# Nanobody variants against the FMN reductase RutF

The target is FMN reductase (NADH) RutF from Alphaproteobacteria.

Target sequence: MNMSHTSFTAAGPDEFRMGMRRLAAAVNVISTESDGELYGMLATAVCSVSAEPPTLLVCVNKSASACGPIAESKRFCVNVLSEKQQDLANQFLNVESTRRLDLCNWTRLATGAPAIEGSLVSFDCEVDQVIMSGTHAIFIGRVVVASLPEAASPLLYFDGAYSGMSAVA

Starting nanobody, numbered sequentially along the chain: EVKLVESGGGLVQPGGSLRLSCAASGFTSTIEDMGWYRQTPGKQRDLVADIAIGGRTNYGDSVKGRFTISRDNTKNTVYLQMNSLKPEDTAVYYCAAEVYFGGPIMYWGQGTQVTVSS

Predicted starting complex, target first:
Amino acid sequence: MNMSHTSFTAAGPDEFRMGMRRLAAAVNVISTESDGELYGMLATAVCSVSAEPPTLLVCVNKSASACGPIAESKRFCVNVLSEKQQDLANQFLNVESTRRLDLCNWTRLATGAPAIEGSLVSFDCEVDQVIMSGTHAIFIGRVVVASLPEAASPLLYFDGAYSGMSAVA
Amino acid sequence: EVKLVESGGGLVQPGGSLRLSCAASGFTSTIEDMGWYRQTPGKQRDLVADIAIGGRTNYGDSVKGRFTISRDNTKNTVYLQMNSLKPEDTAVYYCAAEVYFGGPIMYWGQGTQVTVSS
């Protein structure tokens, strides 16, 4: 007696991207300086790794203009944007990578990477490890300094749109 | 610099047609998904149609059979052919491009008004 089996096809890029739209994420700017040039990129692929030592990761497409500079300088800042920075996020993609930091006020923290003023938090990182995965580099960053100004609400990305928080009833 | 430039909006009578286009420039890599969303005052943006670089399309329920999305990958341009227009289609139509440089982020155009009234 033969039993038929159902198999599943591997997820394609379209199904993956549609699913990832459902994974609500904070909007970040990843910033660095290399050879006297400032670089910045929008990112949602940021994750905590451990608290001891303080470690996070970011996933960056190898074709992104900031990818090489992060790898070369071995430093970057993760700037978690507040909801008040939606206009900054919208304008960020309208400007060439080396001029994006002209859109905002910033200061240097311990690594020298630019930290964006007005951010919910800025994590100043040294690159600990780089892992290549397909089209992306995963930068494991040791957090050297964290700048936490007054509490604010985050800028979120969900289902193809920027959102703010609302209280869960 | 990255730009999304919409054109083709305007005023049209019920039952009429419009063709929207959106040219994307300033991208250093291939745009994976392009599409159109629409918004009326006080409401969330709703998907009208999107199209992947490989040609897969997705349509909002209210426009299926009436609207057709297409794209020219060599020009990074997306088109929306809107037929059998109804007053309910009145909205601001936004071109959108999703890029995946550090996770998904949707980039939006400035929007173009479509008004369907007699």
């Amino acid at each position: 007696m033969n039993m038929s089996h159902t198999s599943f096809t591997a997820a394609g890029p379209d199904e993956f991207r549609m699913g990832m739209r459902r994974l609500a994420a904070a909007v970040n700017v990843i910033s660095t300086e290399s050879d006297g040039e400032l670089y910045g990129m929008l990112a949602t692929a940021v994750c905590s790794v451990s608290a001891e030592p303080p470690t996070l990761l970011v996933c960056v497409n190898k074709s992104a203009s900031a990818c090489g500079p992060i790898a070369e300088s071995k430093r970057f800042c993760v700037n978690v944007l507040s909801e008040k920075q939606q206009d900054l996020a919208n304008q960020f993609l309208n400007v060439e990578s080396t001029r994006r930091l002209d859109l905002c006020n910033w200061t240097r923290l311990a690594t020298g990477a630019p930290a964006i003023e007005g951010s919910l938090v800025s994590f100043d990182c040294e690159v600990d490890q780089v892992i290549m995965s397909g089209t992306h580099a995963i930068f494991i960053g040791r957090v050297v300094v964290a700048s936490l100004p007054e509490a604010a609400s985050p800028l979120l990305y969900f289902d193809g749109a920027y959102s703010g928080m609302s209280a869960v009833a | 610099e990255v730009k999304l430039v919409e054109s083709g909006g305007g005023l049209v009578q019920p039952g009429g047609s419009l063709r929207l286009s959106c040219a994307a420039s300033g991208f250093t890599s291939t745009i994976e998904d392009m599409g159109w969303y629409r918004q009326t005052p006080g409401k969330q943006r709703d998907l009208v149609a999107d199209i992947a670089i490989g040609g897969r399309t997705n349509y909002g329920d209210s426009v299926k059979g009436r609207f057709t999305i297409s794209r020219d990958n060599t020009k990074n341009t997306v088109y929306l052919q809107m037929n059998s227009l109804k007053p309910e289609d009145t909205a601001v139509y936004y071109c959108a491009a999703e890029v995946y440089f550090g996770g998904p982020i949707m980039y939006w155009g400035q929007g173009t008004q479509v008004t369907v009234s007699s």

Every structure and binding outcome below is computed, and none is measured.

## 1. G103A and P104R

Incorporating G103A and P104R is predicted to reduce affinity. In the binder's CDR3, G103 grazes target T44 and A45, while P104 rests against target Y157 and forms a backbone hydrogen bond to T44. The mutant has no reliable pose, so crowding by the larger side chains is only a possibility.

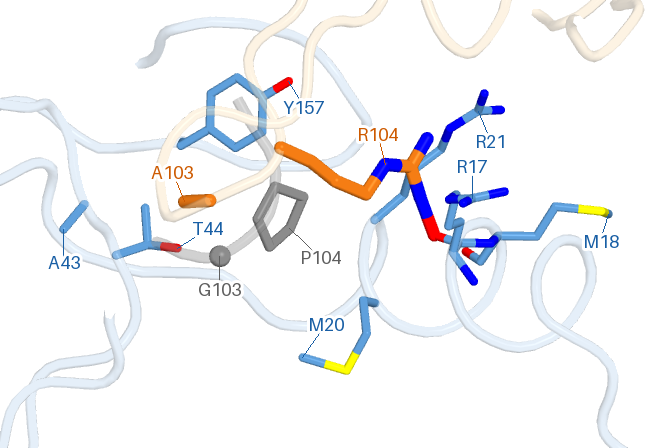
G103A and P104R (old side chains gray, new orange) with target R21, T44 and Y157 (blue). The close-ups each come from a single predicted structure, whose polar contacts are dashed; the discussion ignores those that don't recur across predictions.

## 2. F101Y and M106D

Following F101Y and M106D, the complex shows impaired predicted binding. In the parent sequence, these CDR3 residues lie against target N61 and A64 (F101) and Y157 and G160 (M106). Aspartate may replace methionine's packing poorly, but the mutant cannot be placed confidently and neither edit is isolated.

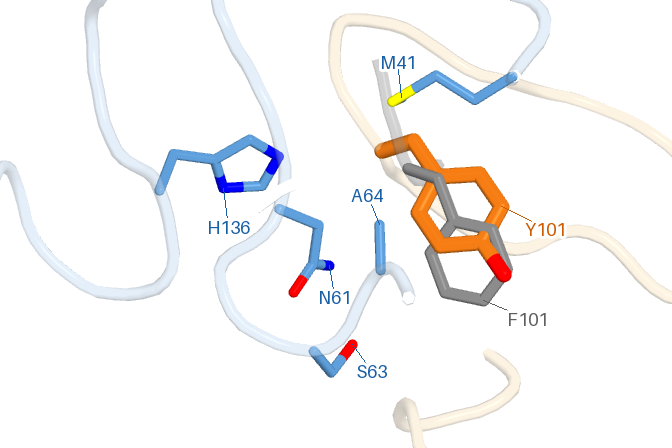
F101Y with target N61, A64 and H136.

## 3. D50L, G102E and P104E

The D50L/G102E/P104E mutant is expected to bind less avidly than the parent sequence. Leucine cannot keep the CDR2 salt bridge from D50 to target R21, and glutamate may crowd the site where G102 pairs with the backbone of target T44 and A45. No dependable pose confirms either explanation.

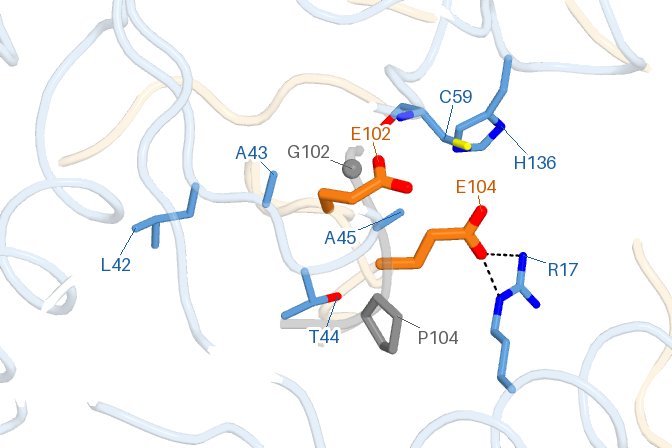
G102E and P104E with target A43, T44 and A45.

## 4. R56L, E98D and Y107V

Incorporating R56L, E98D and Y107V lowers predicted affinity. Beforehand, R56 in CDR2 forms salt bridges with target D14 and E15, E98 pairs with target R21, and Y107 covers target L93 and N94. Lost charge or shorter reach could each matter, although the new contacts are uncertain.

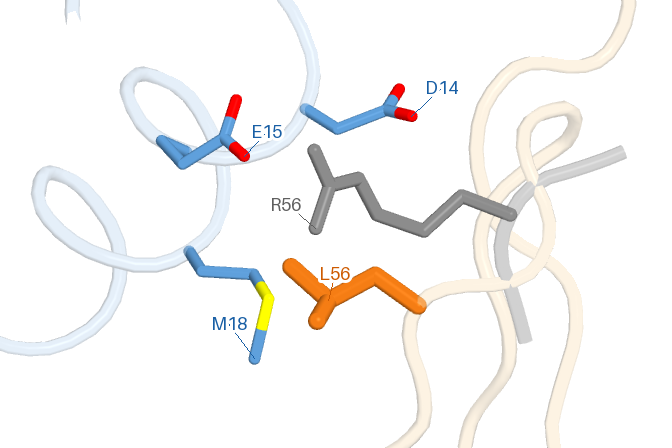
R56L with target D14, E15 and M18.

## 5. M106Q

Following M106Q, modelled binding is essentially unchanged. Glutamine packs against target Y157 and G160 as methionine does, and a hydrogen bond to the G160 backbone replaces a backbone bond to Y157. A neutral side chain of similar length seems tolerated, but the parent sequence keeps M106.

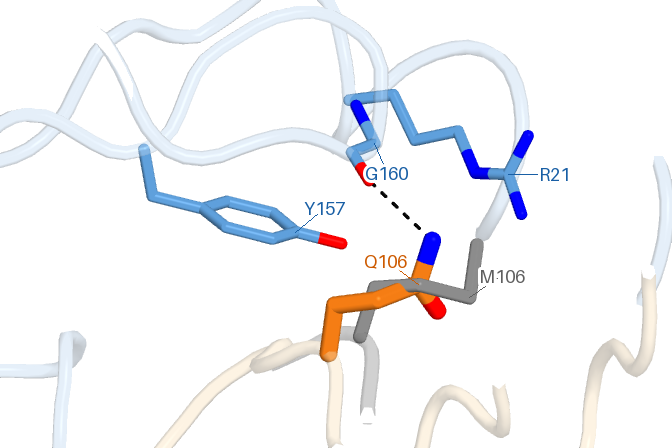
M106Q with target Y157 and G160.

## 6. E32W

The E32W mutant is predicted to bind more avidly than the parent sequence. This CDR1 position gives up its salt bridge to target R17 but still lies against that residue and now reaches target P13. The broad indole ring probably covers this helical surface well enough to outweigh the lost charge pair. E32W is carried forward.

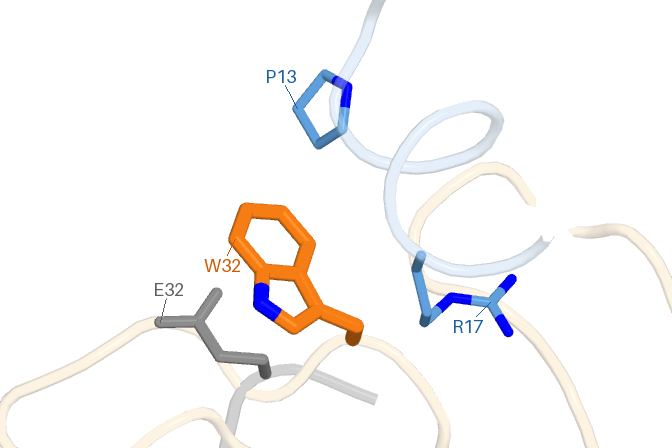
E32W with target P13 and R17.

## 7. Y100L and P104Y

Incorporating Y100L and P104Y boosts computed affinity. Position 104 keeps its backbone bond to target T44 and shifts its packing from Y157 to the helical residues F16, R17 and M20. Position 100 moves from target F16 to lie against H136. The two CDR3 side chains may share this surface more effectively, and both edits enter the parent sequence.

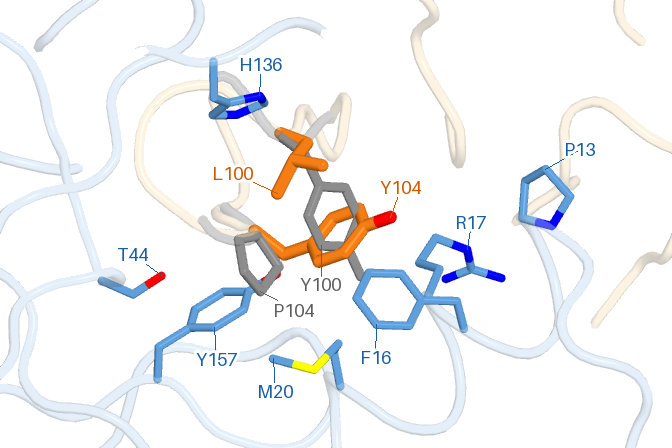
Y100L and P104Y with target F16, R17, M20 and H136.

## 8. D33R, Y104L and M106E

Following D33R, Y104L and M106E, predicted binding is severely impaired. D33 in CDR1 forms salt bridges with target R17 and R21, which would probably repel an arginine. The other edits remove an aromatic ring from the target helix and put a charge near target Y157. No trustworthy pose emerges, and the three effects cannot be separated.

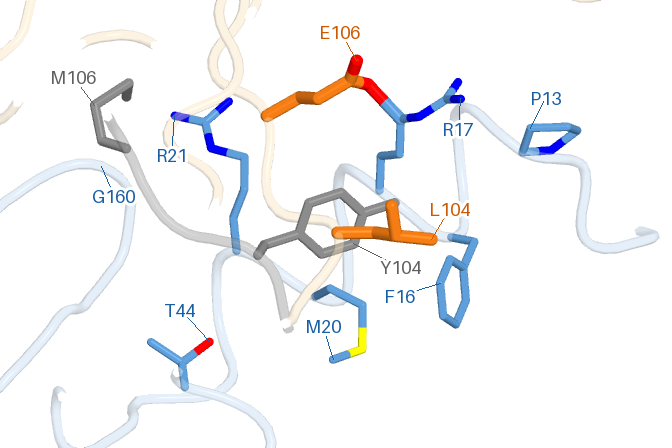
Y104L and M106E with target F16, R17, M20 and G160.

## 9. R56S and F101A

The R56S/F101A mutant is expected to bind far less avidly than the parent sequence. S56 loses the salt bridge to target D14 and makes no lasting contact. A101 retains backbone bonds to target N61 and H136 but no longer packs against N61. Either loss could contribute.

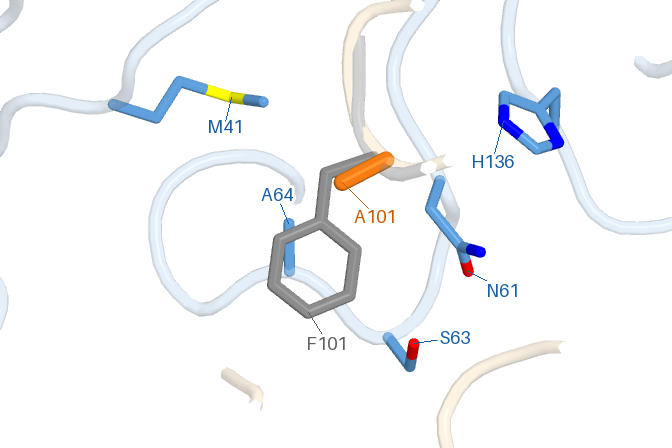
F101A with target N61, A64 and H136.

## 10. L100Y

Incorporating the reversion L100Y is predicted to reduce affinity. Both residues touch target H136 and form a backbone bond to target N61, so the contacts do not explain the difference. The parent sequence keeps leucine.

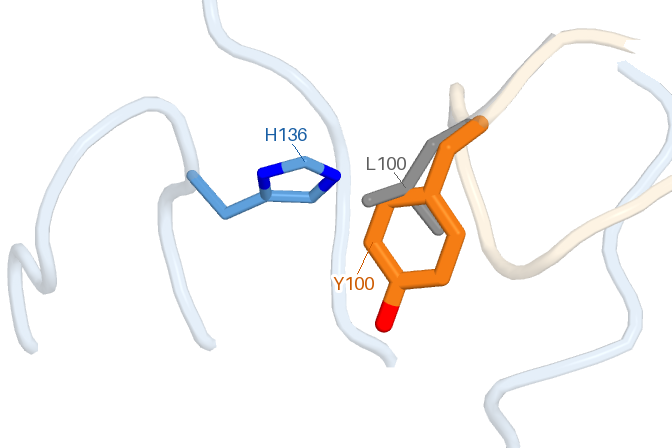
L100Y with target H136.

## 11. E98D, L100Y and F101D

Following E98D, L100Y and F101D, the complex shows improved predicted binding. The shorter D98 keeps a salt bridge to target R17 while releasing R21 and Y157, and Y100 settles against target F16 and R17. D101 preserves the backbone pairing with target N61, adds a hydrogen bond to it and touches A64, suggesting that a small polar side chain suits this site.

Because L100Y alone is unfavorable, the gain appears to depend on one or both aspartates. All three edits are carried forward.

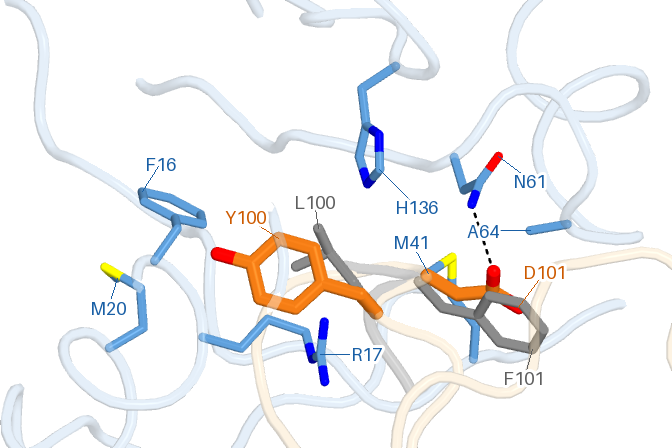
L100Y and F101D with target F16, R17, N61 and A64.

## 12. W32Q

The W32Q mutant is predicted to bind far less avidly than the parent sequence. Glutamine touches and hydrogen-bonds to target R17 but loses P13, and the binder's N terminus loses contacts with target L93 and S97. Together with E32W, this suggests that broad ring packing matters more here than a polar bond to R17.

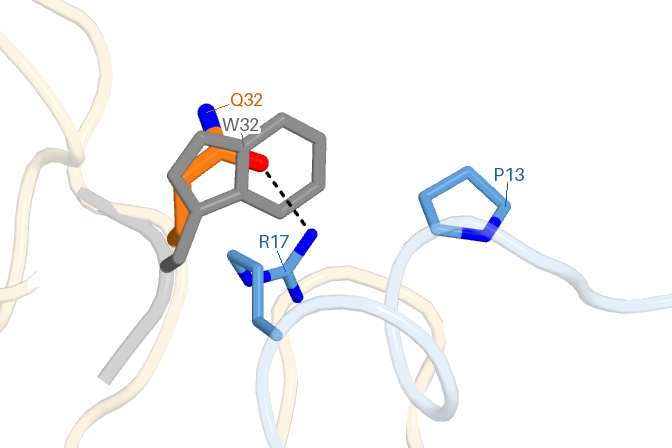
W32Q with target P13 and R17.

## 13. D33R, Y100L and Y104P

Incorporating D33R, Y100L and Y104P sharply reduces computed affinity. The edits reverse the charge facing target R17 and remove two rings, one against target F16 and R17, the other against R21 and Y157. L100 and P104 each occur in earlier parent sequences, which casts suspicion on D33R, but it is not isolated and the mutant's pose is unresolved.

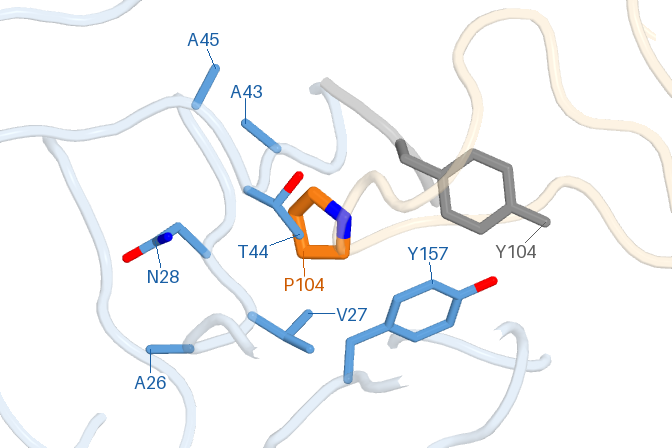
Y104P, with the mutant overlaid on the earlier design's pose, near target T44, A45 and Y157.

## 14. A52N and Y107D

Following A52N and Y107D, modelled binding is greatly impaired. In CDR2, N52 turns a glancing contact with target D14 into a hydrogen bond. In CDR3, Y107 spans target L42, F92 and L93, whereas D107 reaches only L93, which also loses contact with binder V2 and L4. A short, charged side chain on this hydrophobic patch is a plausible cause, though the edits are not tested separately.

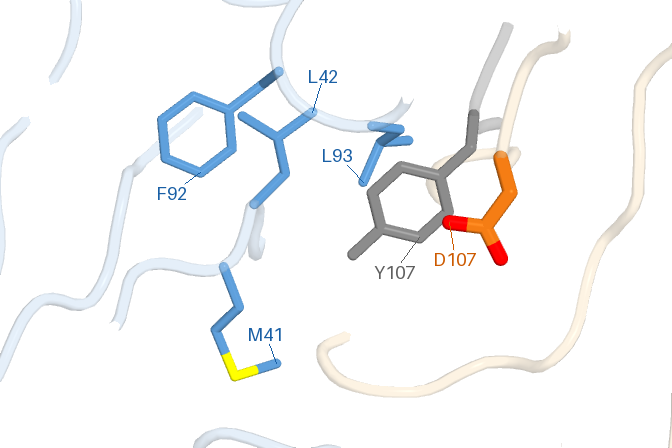
Y107D with target L42, F92 and L93.

## 15. D33Y, V99A and G102S

The D33Y/V99A/G102S mutant is expected to bind much less avidly than the parent sequence. Y33 lies against target D14 and R17 but forfeits the R17 salt bridge, and A99 loses a marginal contact with target N61. S102 keeps the backbone pairing with target T44 and A45 and adds contacts to A43 and C59. The lost charge or strain in CDR3 may outweigh these additions, but the contacts leave the cause open.

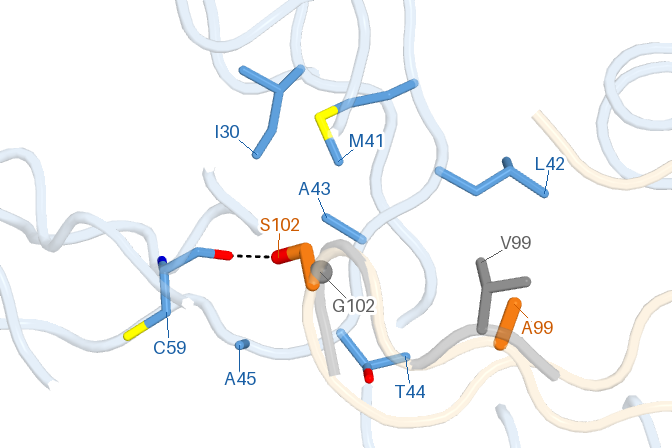
V99A and G102S with target A43, T44, A45 and C59.

## Final design and target preferences

The best design is mutant 11: EVKLVESGGGLVQPGGSLRLSCAASGFTSTIWDMGWYRQTPGKQRDLVADIAIGGRTNYGDSVKGRFTISRDNTKNTVYLQMNSLKPEDTAVYYCAADVYDGGYIMYWGQGTQVTVSS

It differs from the start by E32W, E98D, F101D and P104Y. Its predicted binding is far better, and its interface is modelled with moderate confidence.

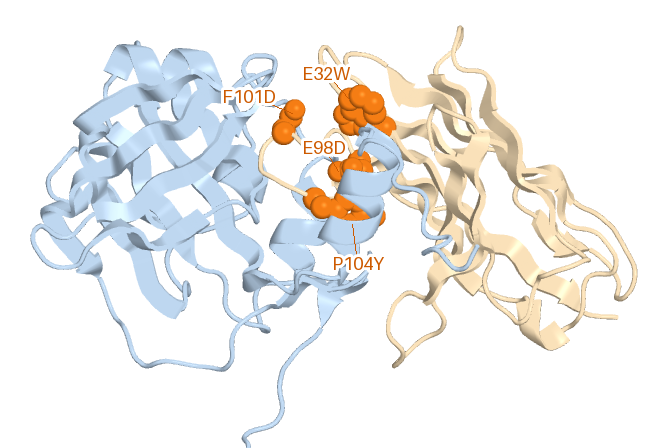
The final complex, with the target pale blue, the binder pale orange and side chains that differ from the start as orange spheres.

Along the target helix from P13 to R21, the predictions favor aromatic packing flanked by complementary charges. Tryptophan at binder position 32 has the clearest support, and Y100 and Y104 extend the packing, although leucine is preferred at 100 when E98 and F101 are present. Acidic binder residues at 33, 50 and 98 meet target R17 and R21, while binder R56 meets target D14 and E15.

Elsewhere in CDR3, the favored design places aspartate at 101 beside target N61, glycine at 102 against the backbone of target T44 and A45, and bulky I105 and Y107 on the hydrophobic surface around target L42. Position 106 accepts methionine or glutamine.

The predictions disfavor glutamate or glutamine at binder position 32. On the weaker evidence of combined edits, they also argue against removing the native charges at 33, 50 or 56, enlarging the glycines at 102 or 103, and placing charged side chains at 104, 106 or 107.